# Mutating a minibinder against an HNH homing endonuclease

Target, an HNH homing endonuclease: MIETWKPIPNYEDKYEISDLGNIRSITRQARTKGNSTRTIQGKLLKQQINHRGYSIIGLSTGKSVKTFTVHQLVGLAFIPNFIKGTQLNHIDGNKQNNALTNLESSDSSHNQLHAVRTGLKTKSGKSRFNNVTFVKNPRAKKKWAASIRHAGKSSYGWKTFDTEEQAAKHVDKLLDSIGDTERNRNFP

Starting binder: DDFDFPLAELGVDFGEFEMGLDGFADLLSALPSSRARRAAWRYFADYFDLDEDSEFYAIYRRLR

Predicted structure:
């Protein structure tokens, strides 16, 4: 399969996105302070994952920085007449698989109903998942903690994660590892 | 290098974050130390593909 690259709208002089969801800067000329120019070599850009599990990327002009979800950029570049902000679902459920072929449009009411139907709505506080809590320390690298009660410890297997979903999966793994068949899983 | 800048407090994790030069200056001025400002610069530069020719770096140098 041949990977197809298109300019990112409003960033045509700096950035391209592929139909596989890869993002790169392009080789380009930049003016230096000495009245000369230099070639800035293009490169594949590293993506991050936000707290909801979506791939995100930070892009810049000379005077602003802005974060985008990668699937929205794929929509903007590849879907004719794409309206910015149109909801896009990941067909395989993997929020990090942003290939054009893995994206389908839906409205926001559809996405809300899906969350309710799966039982993933939060009970209260900082997380919608069992045994997942928000880490309040501003210096912490990872904001979502998972642990279970086991063997007299209230925080057995405590570990932090970048996303609620990752923490919730760890809770299920911990329960499996101790052979617990009684407590509900976050992902049955 | 251990310092994790919590962009979630600025709304970055929802795909709606946007910041200009003035906003970056405000962010750095709100941080408690030079160490925090250096960590923030390093994180922003890596995340937003910035280099030392950028006006964002000039602000960091002024406020560090």
């Amino acid at each position: 399969m041949i990977e197809t690259w298109k300019p990112i709208p409003n960033y045509e002089d700096k950035y391209e996105i592929s139909d596989l969801g890869n993002i790169r800067s392009i080789t380009r000329q930049a003016r230096t302070k000495g009245n000369s120019t230099r070639t800035i070599q293009g490169k594949l850009l590293k993506q991050q994952i936000n707290h909801r599990g979506y791939s995100i990327i930070g892009l810049s002009t000379g005077k602003s920085v802005k974060t985008f979800t990668v699937h929205q950029l794929v929509g903007l570049a590849f879907i004719p007449n794409f309206i910015k902000g149109t909801q896009l679902n990941h067909i395989d459920g993997n929020k990090q698989n942003n290939a054009l072929t893995n994206l389908e449009s839906s409205d926001s009411s559809h996405n809300q109903l899906h969350a309710v139907r799966t039982g993933l709505k939060t009970k209260s506080g900082k997380s919608r998942f069992n045994n997942v809590t928000f880490v309040k320390n501003p210096r912490a690298k990872k904001k979502w903690a998972a642990s279970i009660r086991h063997a007299g410890k209230s925080s057995y297997g405590w570990k932090t994660f970048d996303t609620e979903e990752q923490a919730a999966k760890h809770v299920d793994k911990l329960l499996d590892s101790i052979g617990d068949t009684e407590r509900n899983r976050n992902f049955p | 290098d251990d310092f994790d800048f919590p962009l979630a407090e600025l709304g970055v994790d929802f795909g709606e974050f946007e910041m200009g030069l003035d906003g970056f200056a405000d962010l750095l001025s709100a941080l408690p130390s030079s160490r925090a400002r250096r960590a923030a610069w390093r994180y922003f530069a890596d995340y937003f593909d910035l280099d030392e020719d950028s006006e964002f770096y000039a602000i960091y140098r002024r406020l560090r």

All structures and outcomes described here were predicted by computation, and none was measured.

Trial 1. The binder mutations V12N and L21Y were predicted to impair binding relative to the starting design, which remained the running best. Loop position 12 had no stable target contact as either residue. In helix 1, L21 had rested against target K63; Y21 kept that contact and added a hydrogen bond to the backbone of target G62. The binder shifted and gained polar contacts through G15, E16 and F17, but F48 lost its packing against target K66 and D49 its hydrogen bond to target Y15. Those losses may have outweighed the gains.

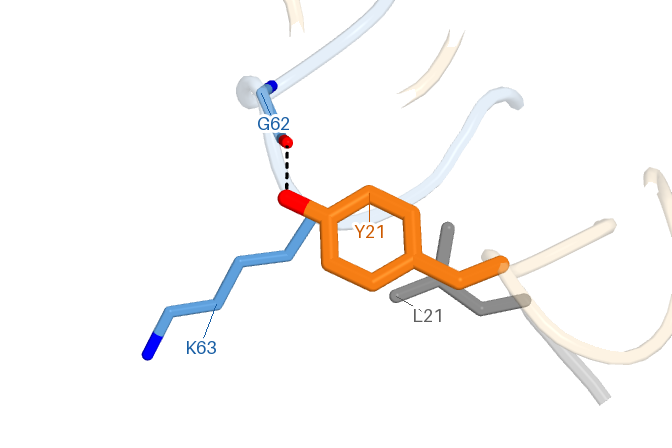
L21Y beside target G62 and K63, with the old side chain in gray, the new one in orange and target residues in blue. Each close-up shows one of several predicted models, with close polar atoms joined by dashes; the text goes by what most predictions agree on, which may be fewer bonds.

Trial 2. With V12I and F17I, the design was predicted to bind better and became the running best. Position 12 still made no lasting contact. In the binder's strand, I17 kept the backbone hydrogen bond that F17 had made with target T67, while the pose moved and binder D49 lost its bond to target Y15. The contacts did not explain the gain, although β-branched residues such as isoleucine favor strands and might have steadied this one.

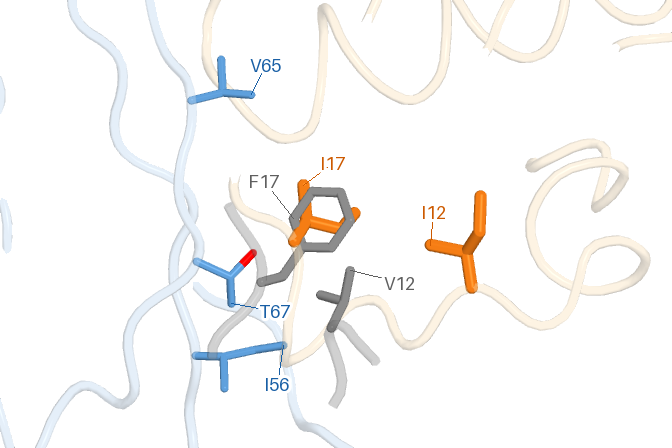
F17I and V12I, with target I56, V65 and T67.

Trial 3. Combining I17F, E18N and Y47R was predicted to be deleterious, and the set was dropped. F17 kept the backbone bond to target T67 and added packing against target V65. N18 still lay against target K66 but, being uncharged, lost E18's salt bridge to it. In helix 2, Y47 had touched target Q48, G58 and T67 and hydrogen-bonded to the last; R47 packed and hydrogen-bonded only with target Q48. Either loss could have mattered, even though the shifted pose gave binder D49 contacts with target Y15 and L45.

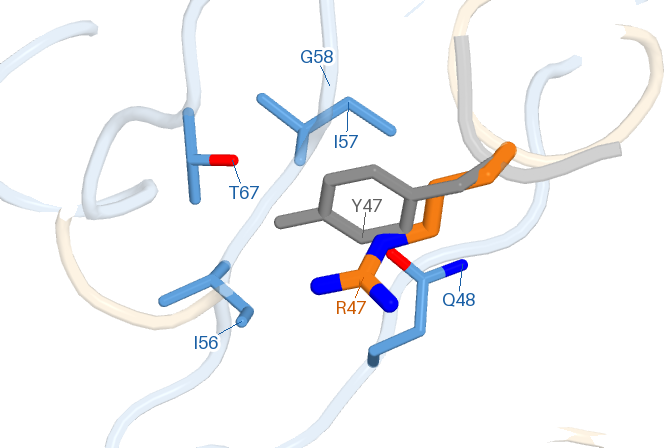
Y47R, with target Q48, I56, I57, G58 and T67.

Trial 4. F48Q and D51Y were predicted to impair binding severely, so the running best stood. F48, in helix 2, had packed against target G58, V65 and K66, with a backbone hydrogen bond to target S60. Loop residue D51 had formed a salt bridge with target R38. The variant could not be placed reliably on the target, leaving its contacts unknown. Replacing a nonpolar ring with a polar amide and removing a paired charge were both plausible causes.

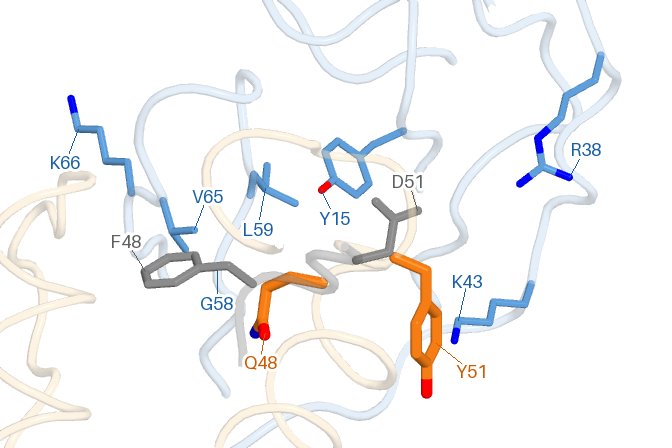
F48Q and D51Y, with target Y15, R38, K43, G58, L59, V65 and K66.

Trial 5. A variant carrying E18D, Y47Q and F48L was predicted to bind far worse and was discarded. D18 kept its charge but lost the salt bridge to target K66, perhaps through shorter reach. Q47 replaced the tyrosine's contacts with only a hydrogen bond to target Q48. L48 sat against target G58, L59, S60 and V65 but no longer K66, and its backbone bond moved from target S60 to Y15. The binder shifted, making polar contacts with target K43 and S25 while its D53 lost a salt bridge to target R38. No single mutation could be blamed.

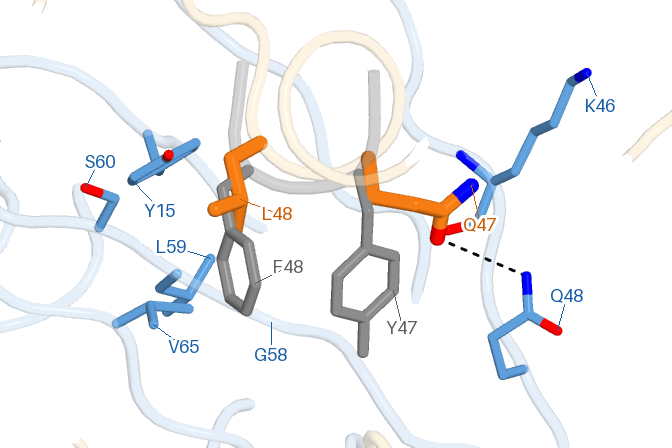
F48L and Y47Q near target Y15, Q48, G58, L59, S60 and V65, with the old binder overlaid on the new pose.

Trial 6. F14M together with Y47R was predicted to improve binding, and both were carried forward. Loop residue F14 had made a backbone hydrogen bond to target T67, which M14 only grazed. R47 kept the packing against target Q48 but gave up target G58 and T67. Elsewhere, binder F44 settled against target V65, a nonpolar contact that may have compensated. Y47R had also appeared in trial 3, so its own effect could not be read from either result.

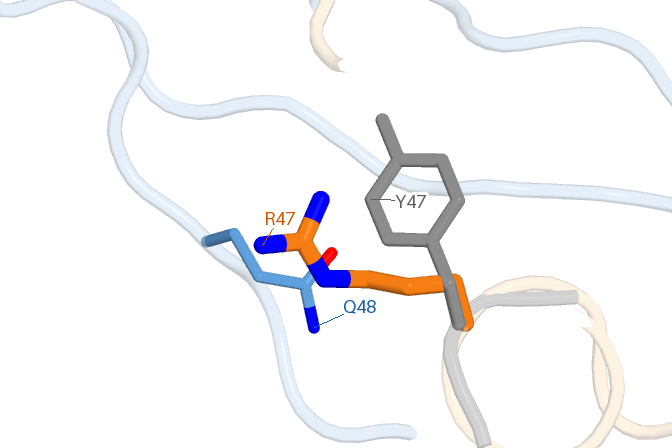
Y47R beside target Q48, with the old binder overlaid on the new pose.

Trial 7. The mutations L21F, D26L and P32R were predicted to be strongly deleterious and were not kept. F21 lay against target G62 and K63 but lacked L21's backbone hydrogen bond to the latter. In helix 1, D26 had made a salt bridge with target K142 and hydrogen bonds with target T160, all lost with nonpolar L26. Loop residue P32 had brushed target N137 and R139, whereas R32 found no stable partner. The lost polar bonds offered a possible explanation.

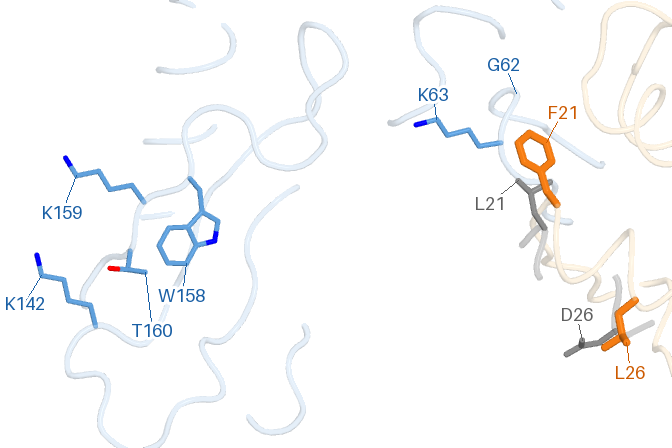
L21F and D26L, with target G62, K63, K142, W158, K159 and T160.

Trial 8. L10M, D26E and E55Q were predicted to be roughly neutral, leaving the running best unchanged. Loop position 10 lost its backbone hydrogen bond to target W158, and E26 lost the aspartate's bonds to target K142 and T160. In helix 3, Q55 skimmed target G62 and K63 as E55 had. The lost bonds thus seemed dispensable, hinting that the drop in trial 7 involved more than losing D26's contacts.

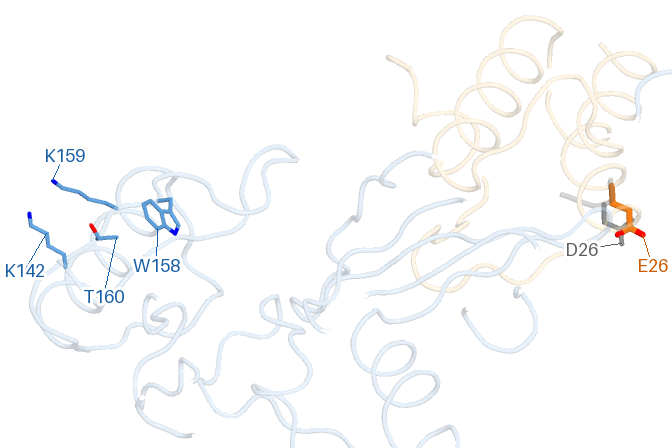
D26E, with target K142, W158, K159 and T160.

Trial 9. With I17F, M19V and I59V, the binder was predicted to bind worse, and the running best was retained. Strand positions 17 and 19 kept their backbone bonds to target T67 and V65, respectively, and position 59 in helix 3 had no lasting contact before or after. The pose moved, but the contacts gave no clear cause. As in trial 3, restoring F17 accompanied a poorer prediction.

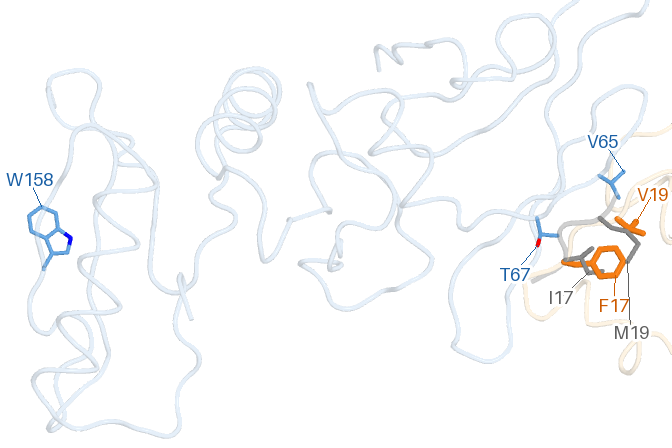
I17F and M19V, with target V65, T67 and W158.

Trial 10. L21Y paired with F48L was predicted to impair binding greatly, and neither was adopted. No dependable bound structure emerged. In the running best, L21 had held target K63 through packing and a backbone bond, while F48 had covered target G58, V65 and K66. Disturbing both neighboring sites may have left the binder poorly anchored.

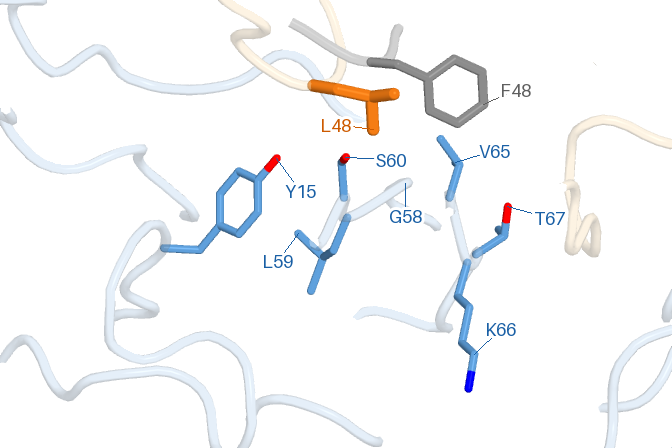
F48L, with target Y15, G58, L59, S60, V65, K66 and T67.

Trial 11. The set L7F, G15N and Y43T was predicted to be beneficial and gave the new running best. Positions 7, in a loop, and 43, in helix 2, had no persistent target contact in either form. Loop residue G15 had only grazed target I56 and T67, whereas N15 packed against target N50 and I56. Binder D49 also regained its hydrogen bond to target Y15. A side chain at position 15 plausibly filled unused space, though it was never tested alone.

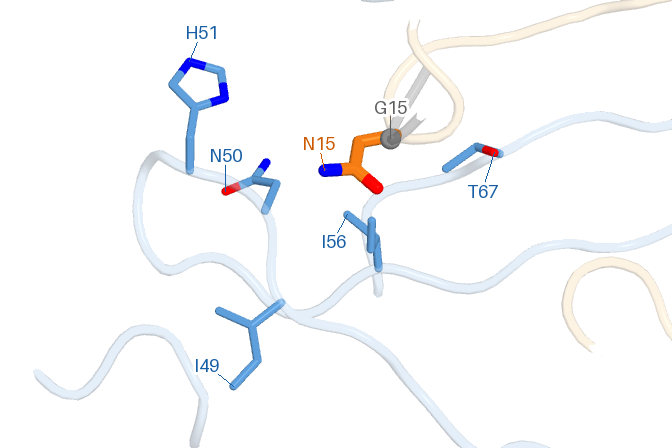
G15N, with target I49, N50, H51, I56 and T67.

Trial 12. After L10A and M19V, the design was predicted to bind much worse and was set aside. A10 lost the backbone bond to target W158. V19 stayed paired with target V65 but lost M19's packing against target W158. Binder F48 also lost its bond to target S60, and D49 its contacts with target Y15 and L45. Since trial 8 had tolerated losing position 10's bond, reduced nonpolar bulk near the target tryptophan seemed a likelier cause.

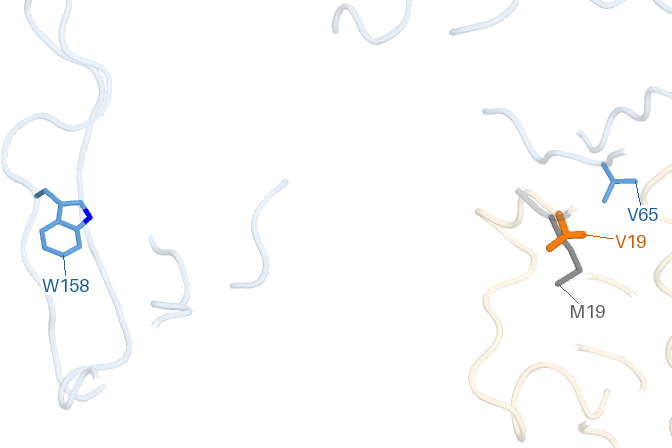
M19V, with target V65 and W158.

Trial 13. E9Y and F48L were predicted to be highly deleterious, so the running best stayed. The variant had no reliable placement on the target. Loop residue E9 had made no stable contact, which pointed suspicion at position 48: leucine is nonpolar but may not replace a broad ring over target G58, V65 and K66. An effect of Y9 could not be excluded.

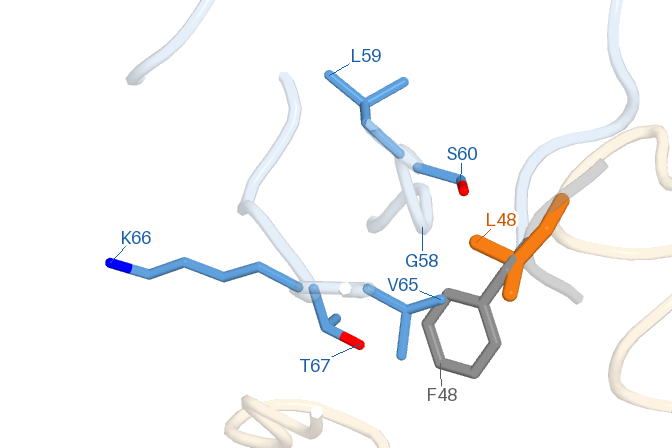
F48L, with target G58, L59, S60, V65, K66 and T67.

Trial 14. Together, L10G, M19Y and F48T were predicted to impair binding sharply and were not carried forward. The new contacts could not be modelled with confidence. L10 and M19 had both engaged target W158, and F48 the patch around target V65. A flexible glycine, a bulky tyrosine and a small polar threonine may have disrupted both regions at once.

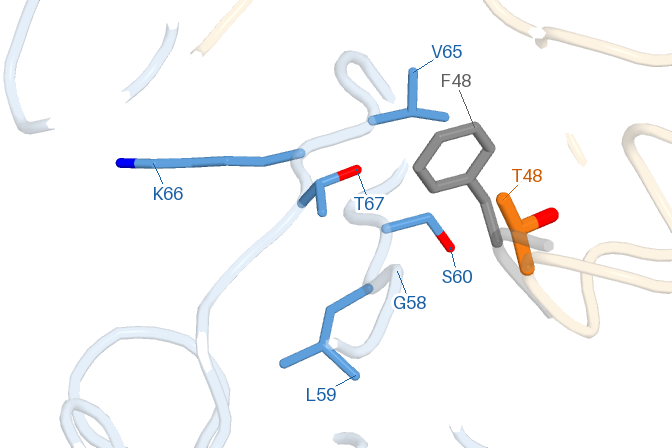
F48T near target G58, L59, S60, V65, K66 and T67, with the variant overlaid on the earlier design's pose.

Trial 15. The variant with I12M and F56D was predicted to bind far worse and was rejected. I12 had by now come to rest against target W158, a contact M12 lacked. In helix 3, F56 had spanned target K63, S64 and V65, while D56 touched only target G62. Binder L50 also lost target V65. New packing of binder L21 with target S64, and D51 with target I40, apparently did not make up for the lost nonpolar cover.

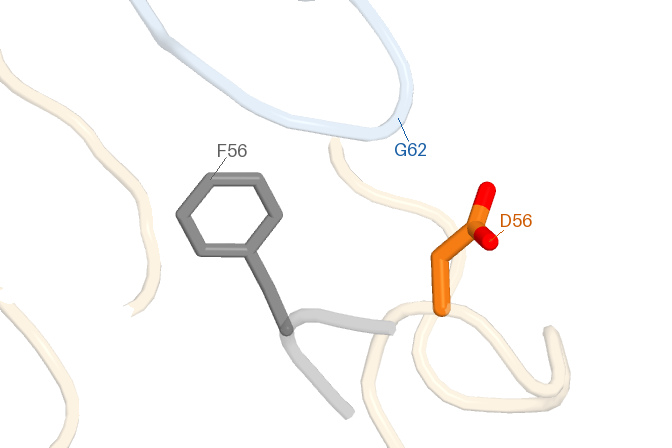
F56D beside target G62, with the old binder overlaid on the new pose.

The best design overall came from trial 11 and was predicted to bind far better than the start. It carried L7F, V12I, F14M, G15N, F17I, Y43T and Y47R.

Final binder: DDFDFPFAELGIDMNEIEMGLDGFADLLSALPSSRARRAAWRTFADRFDLDEDSEFYAIYRRLR

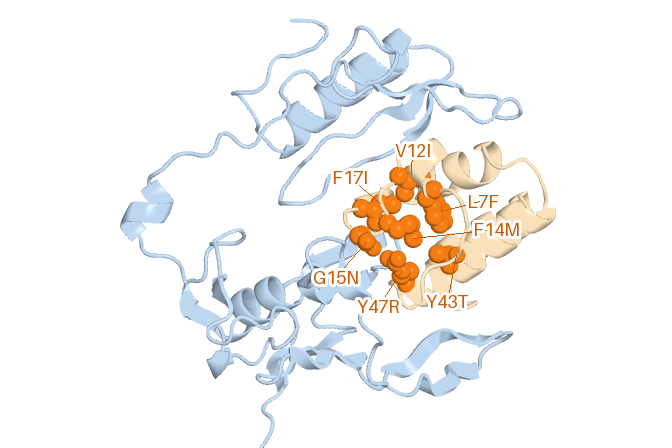
The whole final complex, with the target in pale blue, the binder in pale orange and side chains that differ from the start as orange spheres.

Against this target, the predictions favored a binder strand paired backbone to backbone with target T67 and V65 through positions 17 and 19. Isoleucine seemed to suit position 17, and methionine position 19, where it joined binder I12 against target W158. Glutamate at 18 supplied the charge and reach for target K66, and leucine at 21 lay against target K63. They also favored nonpolar cover of target V65 by binder F44, F48, L50 and F56. Around this core, binder N15 packed against target N50 and I56, and acidic binder residues met basic target ones, including D49 with target K43 and D53 with target R38.

The predictions most consistently disfavored replacing binder F48: every variant with leucine, glutamine or threonine there fared far worse. They also weighed against aspartate at 56, aromatic residues at 17 or 21, shorter side chains at 18, and valine or tyrosine at 19. Because mutations always came in groups, each of these preferences remained an inference.